Scientist: The target is a bacterial HicA family toxin from a type II toxin-antitoxin system: MTRLPRVTGRELVGALQRAGYRLTHIRGSHHYLRRGEGPGLVVVPVHGNRDLPTGTLRAILRQAGIAPELLLPRMLAWRGASTQRCR

The starting antibody Fv, numbered sequentially along each chain, is: VH: QVQLVQSGAEVKKPGASVKVSCKASGYTSTFSMINWVRQAPRQGLEWMGMITDEIDTTRYAQKFKDRVTMTRDTSTSTVYMELSSLRSEDTAVYYCARKDYSDDDDDGSEYWGQGTLVTVSS VL: DIVMTQTPLSLSVTPGQPASISCRSSESLVDFEGYTDLYWYLHKPGQPPQLLIYLASNRASGVPDRFSGSGSGTDFTLKISRVEAEDVGVYYCMQDLYFPYTFGGGTKVEIK

Predicted complex (target, then binder):
């Protein structure tokens, strides 16, 4: 069983977008994302730099059908990629 | 209190580009989404796209996706919309708009820039 | 894309009389949270668009109570109980259920 990292909603949206999800709508803090034309809607709350509660993160990953261990490398690359993007 | 102030009117030739600015003042939010909407003469309102400052994401209407670029400068609280390969049908008033949410609920708070007339003439 | 269809295209109203504008969406505007993502705007010449009604039936701040919105699903109505001279302009419905956001074709309201 893979332990979930502490991540913000902003970081999770970035990871989902790298995984092929597209932002479809924003309502308040809720960011709505879909992958392809399927019914898989994922809603991520974004509250500045606050970490998502572990239960919320787990529920979102289940909703997206993403195994936690597959997401970790992308989330690490995202944090490093913001520095690399400034090249 | 909150104001969105846009850059002044522009006259352009076909094939050129235009970059319209939208500066926010009197307002600081942990999250905002700026929408760009235009109206050509004798036509309705048309959504062009959006840019967020929190997740650094843009989305464009399909019609504009190959010609529009939206960017932001957080140090000046300014967003930009650049439209390239201008045509006469791009003559329009261009608006930026921001919707605010209170406690994650839509409370009807919305702010619009004054509009920027872009005229494309040969 | 969600198509928004407004009727009528124009409306000429005697001052003090009611007006009614219809908007239909090509699909339900009820979102994941149960809200109806339908908005009404008034666009007066020389001014930016003004939000009148949000989430189908809620008046935006500062909007007179002679404006009311109703409907859900795909069929919506904006009513003006007594049209005044300041109400002249083009009215638009708009959806923000998902990108691209789309507007109706507009309804021009004039005083006769």
């Amino acid at each position: 069983m893979t332990r979930l990292p502490r991540v913000t909603g902003r970081e999770l949206v970035g990871a989902l977008q790298r995984a092929g999800y597209r932002l479809t709508h924003i309502r308040g803090s809720h960011h709505y994302l879909r992958r392809g034309e399927g019914p898989g809607l994922v809603v991520v709350p974004v509250h500045g730099n606050r970490d998502l509660p572990t239960g919320t993160l787990r529920a979102i990953l289940r909703q997206a059908g993403i195994a936690p261990e597959l997401l970790l490398p992308r989330m690490l690359a995202w944090r490093g990629a913001s520095t690399q993007r400034c090249r | 209190q909150v104001q969105l102030v846009q850059s002044g009117a522009e006259v352009k030739k076909p094939g050129a580009s235009v970059k319209v600015s939208c500066k926010a003042s009197g307002y600081t939010s942990t999250f905002s989404m700026i929408n760009w909407v235009r109206q050509a003469p004798r036509q309705g309102l048309e959504w062009m796209g959006m840019i967020t400052d929190e997740i650094d994401t843009t989305r464009y209407a399909q019609k504009f996706k190959d010609r529009v670029t939206m960017t932001r400068d957080t140090s000046t609280s300014t967003v930009y919309m650049e439209l390239s390969s201008l045509r006469s049908e791009d003559t329009a008033v261009y608006y930026c708009a921001r919707k605010d949410y209170s406690d994650d609920d839509d409370d009807g708070s919305e702010y619009w820039g004054q509009g920027t007339l872009v005229t494309v003439s040969s | 894309d969600i198509v928004m269809t407004q009727t009528p295209l124009s409306l000429s109203v005697t001052p003090g009389q009611p007006a009614s504008i219809s908007c239909r969406s090509s699909e339900s505007l009820v979102d994941f949270e149960g809200y109806t993502d339908l908005y009404w705007y008034l666009h007066k010449p020389g001014q930016p668009p003004q939000l009148l009604i949000y989430l189908a039936s809620n008046r935006a701040s500062g909007v007179p109570d002679r404006f009311s919105g109703s409907g859900s699903g795909t069929d919506f109505t904006l009513k003006i109980s007594r049209v005044e001279a300041e109400d002249v302009g083009v009215y638009y419905c708009m959806q923000d259920l998902y990108f691209p956001y789309t507007f109706g074709g507009g309804t021009k309201v004039e005083i006769k």

Colleague: Every structure and every effect on binding here comes from computation, not experiment.

Scientist: What happens with heavy Y101E and D104Q together? Tyr101 rests against target Arg27 and Gly28, while Asp104 hydrogen-bonds to target Ser29.

Colleague: The model finds this mutant less likely to bind, so the start remains the working design. There is no reliable pose to explain the loss, and neither mutation can be blamed alone.

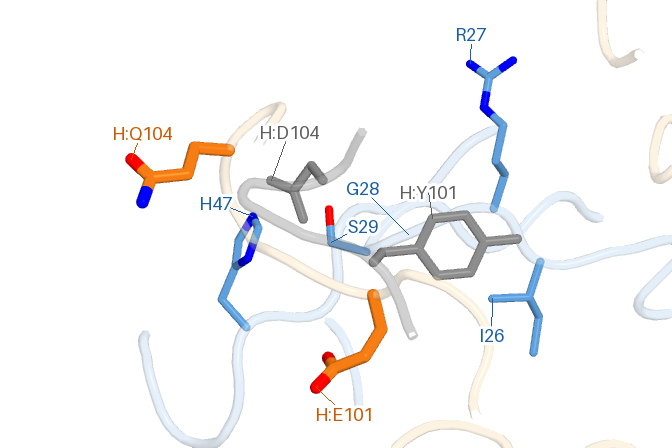
Heavy Y101E and D104Q near target Arg27, Gly28 and Ser29, with old side chains gray, new ones orange and target residues blue. In every panel, a dashed line is a polar contact in that particular model; the discussion ignores those that don't recur across predictions.

Scientist: What about heavy T30D? That CDR-H1 threonine has no consistent contact with the target.

Colleague: This mutant is predicted to be more likely to bind and becomes the working design. Asp30 only grazes target Gly48, which explains little, though longer-range attraction to the arginine-rich target may help.

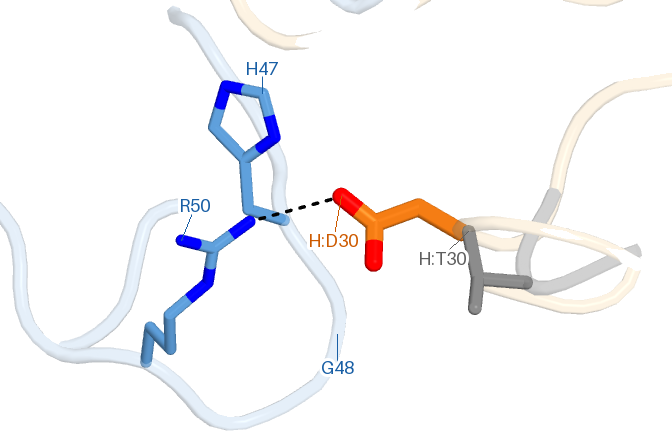
Heavy T30D near target His47, Gly48 and Arg50.

Scientist: Suppose we combine heavy E54D and light D96S. Glu54 touches target Val46 and hydrogen-bonds through its backbone to target Arg10; Asp96 just brushes target His25.

Colleague: Binding becomes far more likely in the model, and both mutations carry forward. Asp54 keeps those contacts and adds a hydrogen bond to target His31, while Ser96 still brushes His25. The shorter acid may place its carboxylate better, but the pairing prevents assigning credit.

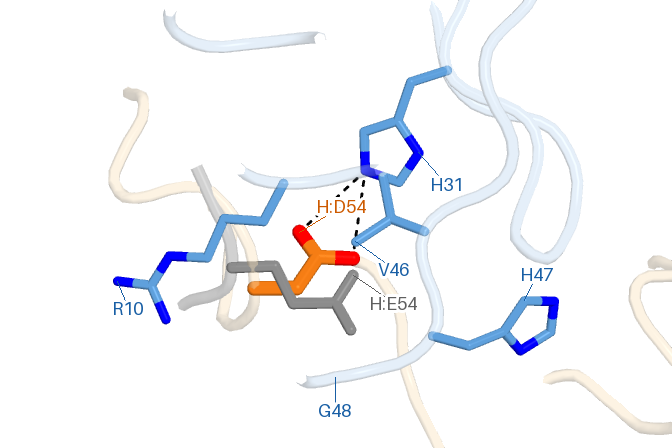
Heavy E54D among target Arg10, His31 and Val46.

Scientist: And light D37F with S96Y? Both existing residues skim target His25, and Asp37 also skims target Arg27.

Colleague: That pair is far less likely to bind, by the model. Phe37 lies against both target residues and Tyr96 makes little contact, while heavy Asp104 loses its hydrogen bonds to target Ser29. The added bulk may rearrange CDR-H3, or the lost negative charge may matter.

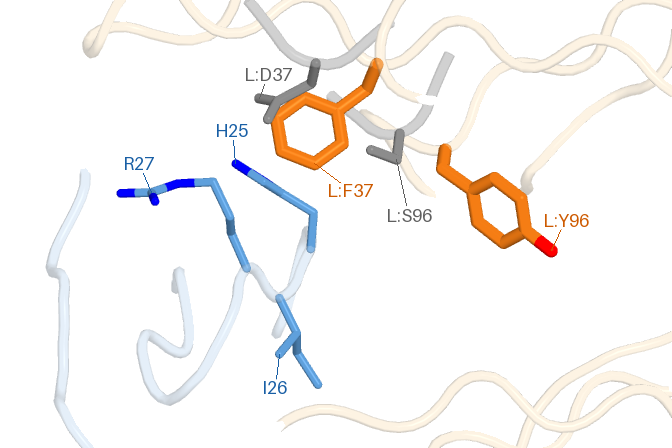
Light D37F and S96Y beside target His25, Ile26 and Arg27.

Scientist: In CDR-L1, Asp31 forms a salt bridge with target Arg27 and both touches and hydrogen-bonds to target Tyr32. How does light D31P fare?

Colleague: The prediction makes binding much less likely. Pro31 holds no lasting contact, and the pose shifts. Proline cannot replace the carboxylate's interactions and may also distort the loop.

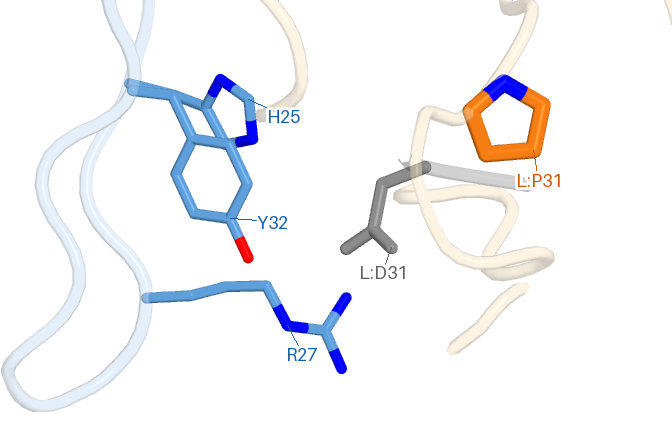
Light D31P near target His25, Arg27 and Tyr32.

Scientist: What does light F99D do? In CDR-L3, Phe99 covers target Leu23, Thr24 and His25, with a backbone-to-backbone hydrogen bond to Thr24.

Colleague: It leaves the antibody far less likely to bind in the model. No dependable pose emerges, but a small charged group is presumably a poor substitute for a ring covering that strand.

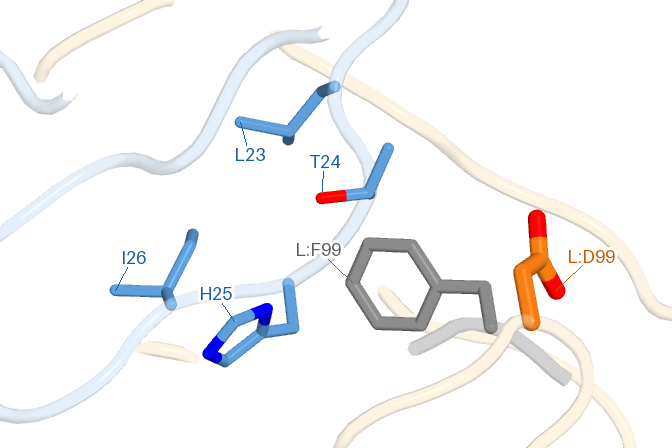
Light F99D laid onto the working design's pose, beside target Leu23, Thr24 and His25.

Scientist: And heavy M33D, where the CDR-H1 methionine sits against target Ile26?

Colleague: Predicted binding is again much less likely, and the pose is uncertain. Probably the mutation trades a hydrophobic contact for the cost of burying a charge against isoleucine.

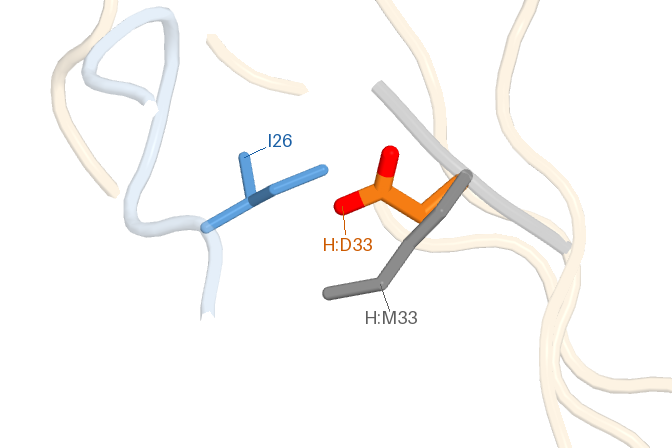
Heavy M33D laid onto the working design's pose, beside target Ile26.

Scientist: Heavy Arg59 hydrogen-bonds to the backbone of target Leu23 and lies against target Arg22, despite their like charges. What about R59K?

Colleague: The model rates it about as likely to bind, so the working design keeps arginine. Lys59 touches Leu23 and preserves the hydrogen bond, suggesting that either long donor can serve.

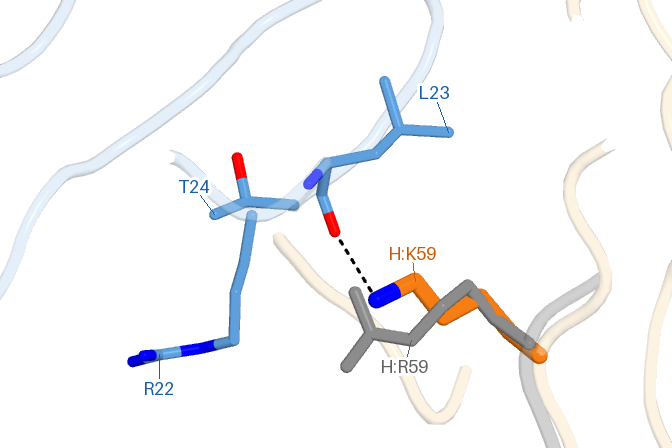
Heavy R59K beside target Arg22 and Leu23.

Scientist: Light E33D shortens an acid that salt-bridges target Arg27 and hydrogen-bonds to target His30 and Tyr32. What follows?

Colleague: The mutant is less likely to bind, according to the model. Asp33 keeps its bonds to Arg27 and Tyr32 but loses His30, and light Asp31 loses Tyr32. Glutamate's extra carbon seems necessary to reach all three partners.

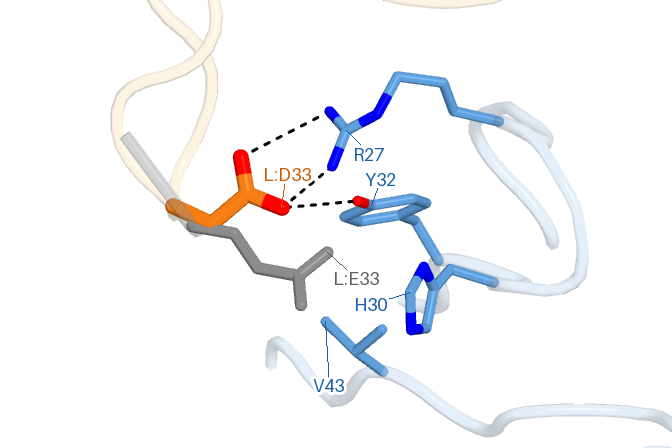
Light E33D among target Arg27, His30 and Tyr32.

Scientist: How about heavy Y101N? In the working design, this CDR-H3 tyrosine rests on the target loop at Gly28 and Ser29.

Colleague: The predicted likelihood of binding hardly moves, and tyrosine stays. Asn101 only grazes Gly28, so the ring appears dispensable in this setting. That doesn't settle the earlier double mutant, which puts a charge here.

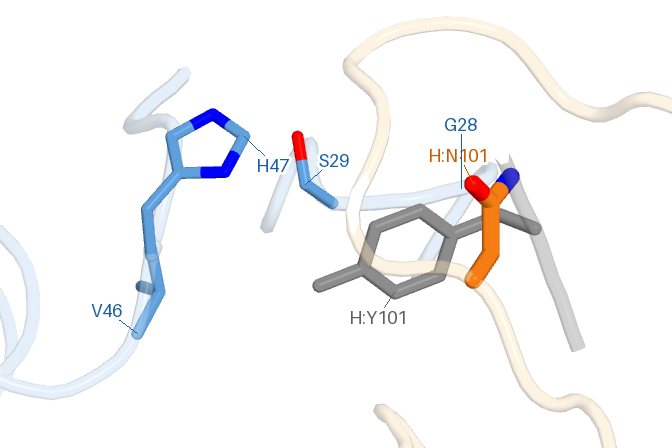
Heavy Y101N near target Gly28 and Ser29.

Scientist: Heavy Met50, in CDR-H2, makes only glancing contact with target Leu23 and Ile26. What comes of M50L?

Colleague: Binding is far less likely, by the model. Leu50 brushes only Ile26, and heavy Thr57 loses a hydrogen bond to target Gln17. Such faint direct contacts don't explain so large an effect; perhaps branched leucine disturbs the neighbouring loops.

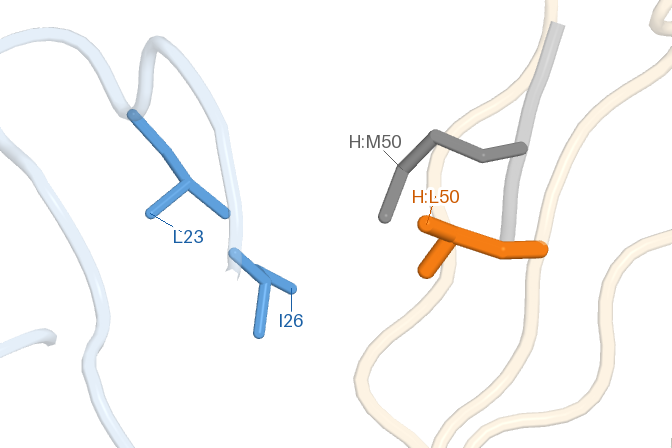
Heavy M50L near target Leu23 and Ile26.

Scientist: What if that threonine changes, as in heavy T57H? Besides bonding to target Gln17, it touches target Leu23.

Colleague: This one comes out less likely to bind in the prediction. His57 keeps both contacts, but heavy Ile55 loses Leu23 and heavy Asp104 loses a backbone bond to target Ser29. The larger ring may crowd its neighbours.

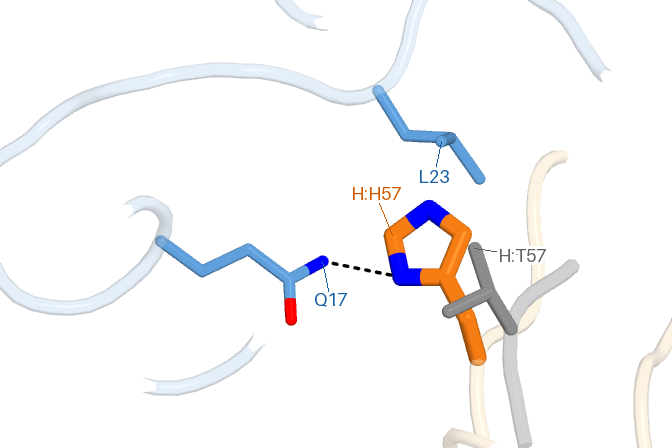
Heavy T57H beside target Gln17 and Leu23.

Scientist: Heavy Ile55 nestles among target Arg10, Val13, Leu23, His31 and Val46. How does I55L compare?

Colleague: The model makes it more likely to bind, and it becomes the working design. Leu55 touches only Arg10 and Val13 on the helix, and heavy Asp54 loses its hydrogen bonds to Arg10 and His31. However, heavy Phe31 now meets target Arg10, Val46 and Asn49, so the gain may come from repacking around leucine's different shape.

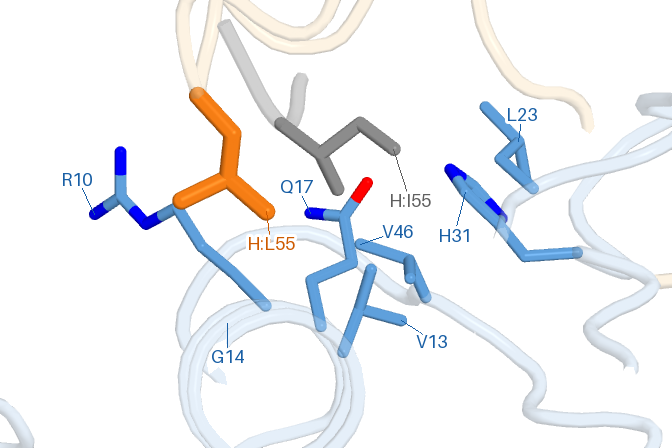
Heavy I55L among target Arg10, Val13, Leu23, His31 and Val46.

Scientist: Then what about heavy F31G, removing the ring that now touches those three target residues and Gly48?

Colleague: It is about equally likely to bind by the model, and phenylalanine is retained. Gly31 scarcely reaches target Arg10, but heavy Asp54 gains a salt bridge to that arginine and heavy Asp30 bonds to it through the backbone. These polar contacts may offset the lost packing.

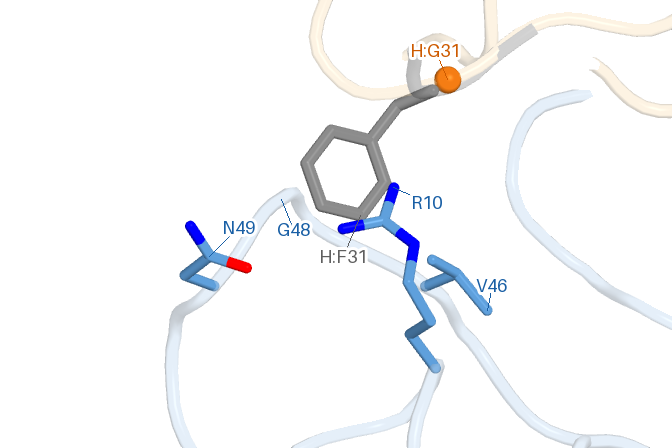
Heavy F31G near target Arg10, Val46, Gly48 and Asn49.

Scientist: Heavy Arg59 still sits near target Arg22 and bonds to the backbone of target Leu23. What does reversing its charge with R59E do?

Colleague: The modelled antibody becomes far less likely to bind. Glu59 makes only marginal contact with either residue. Unlike arginine and lysine, its side chain cannot donate a hydrogen bond to the backbone, which apparently matters more than relieving repulsion.

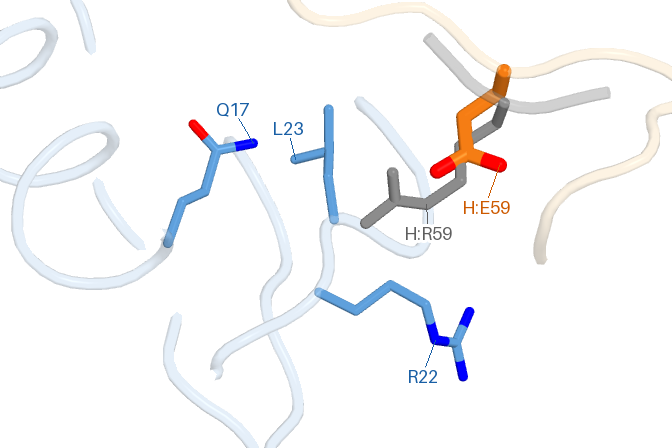
Heavy R59E near target Gln17, Arg22 and Leu23.

Scientist: And light Y98D, where the CDR-L3 tyrosine leans on target Thr24?

Colleague: Much less likely to bind, the model says. Asp98 merely skims target Thr24 and His25, and heavy Tyr101 loses contacts with target Ser29 and His31. The ring may help seat the antibody on this strand.

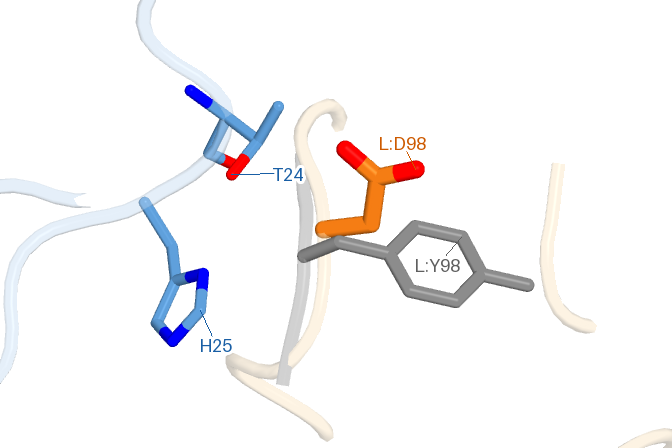
Light Y98D beside target Thr24 and His25.

Scientist: Which design ranks highest overall?

Colleague: The one carrying heavy T30D, E54D and I55L with light D96S. It has a confidently predicted interface and, by the model, is far more likely to bind than the start: VH: QVQLVQSGAEVKKPGASVKVSCKASGYTSDFSMINWVRQAPRQGLEWMGMITDDLDTTRYAQKFKDRVTMTRDTSTSTVYMELSSLRSEDTAVYYCARKDYSDDDDDGSEYWGQGTLVTVSS VL: DIVMTQTPLSLSVTPGQPASISCRSSESLVDFEGYTDLYWYLHKPGQPPQLLIYLASNRASGVPDRFSGSGSGTDFTLKISRVEAEDVGVYYCMQSLYFPYTFGGGTKVEIK

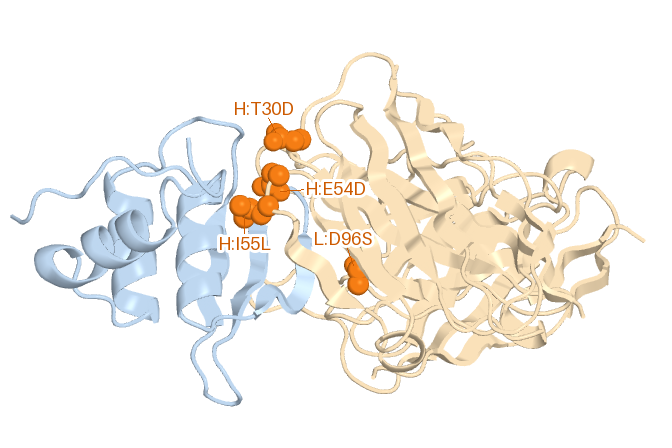
The final complex, with the target pale blue, the antibody pale orange and side chains that differ from the start as orange spheres.

Scientist: So what does this target want from a binder?

Colleague: The predictions favor aromatic and hydrophobic cover along the target strand from Leu23 to Ile26, supplied by light Tyr98 and Phe99 and heavy Met33, with methionine kept at heavy 50. Heavy 59 does best with arginine or lysine bonding to that strand's backbone. Around target Arg27, they favor acids: light Asp31 and the longer Glu33.

Near target Arg10, they prefer heavy Asp30 and Leu55, plus heavy Asp54, judged only together with light Ser96. The rings at heavy 31 and 101 appear replaceable, by glycine and asparagine respectively.

They argue against acids at heavy 33 or 59 and light 98 or 99, proline at light 31, histidine at heavy 57, and paired aromatics at light 37 and 96.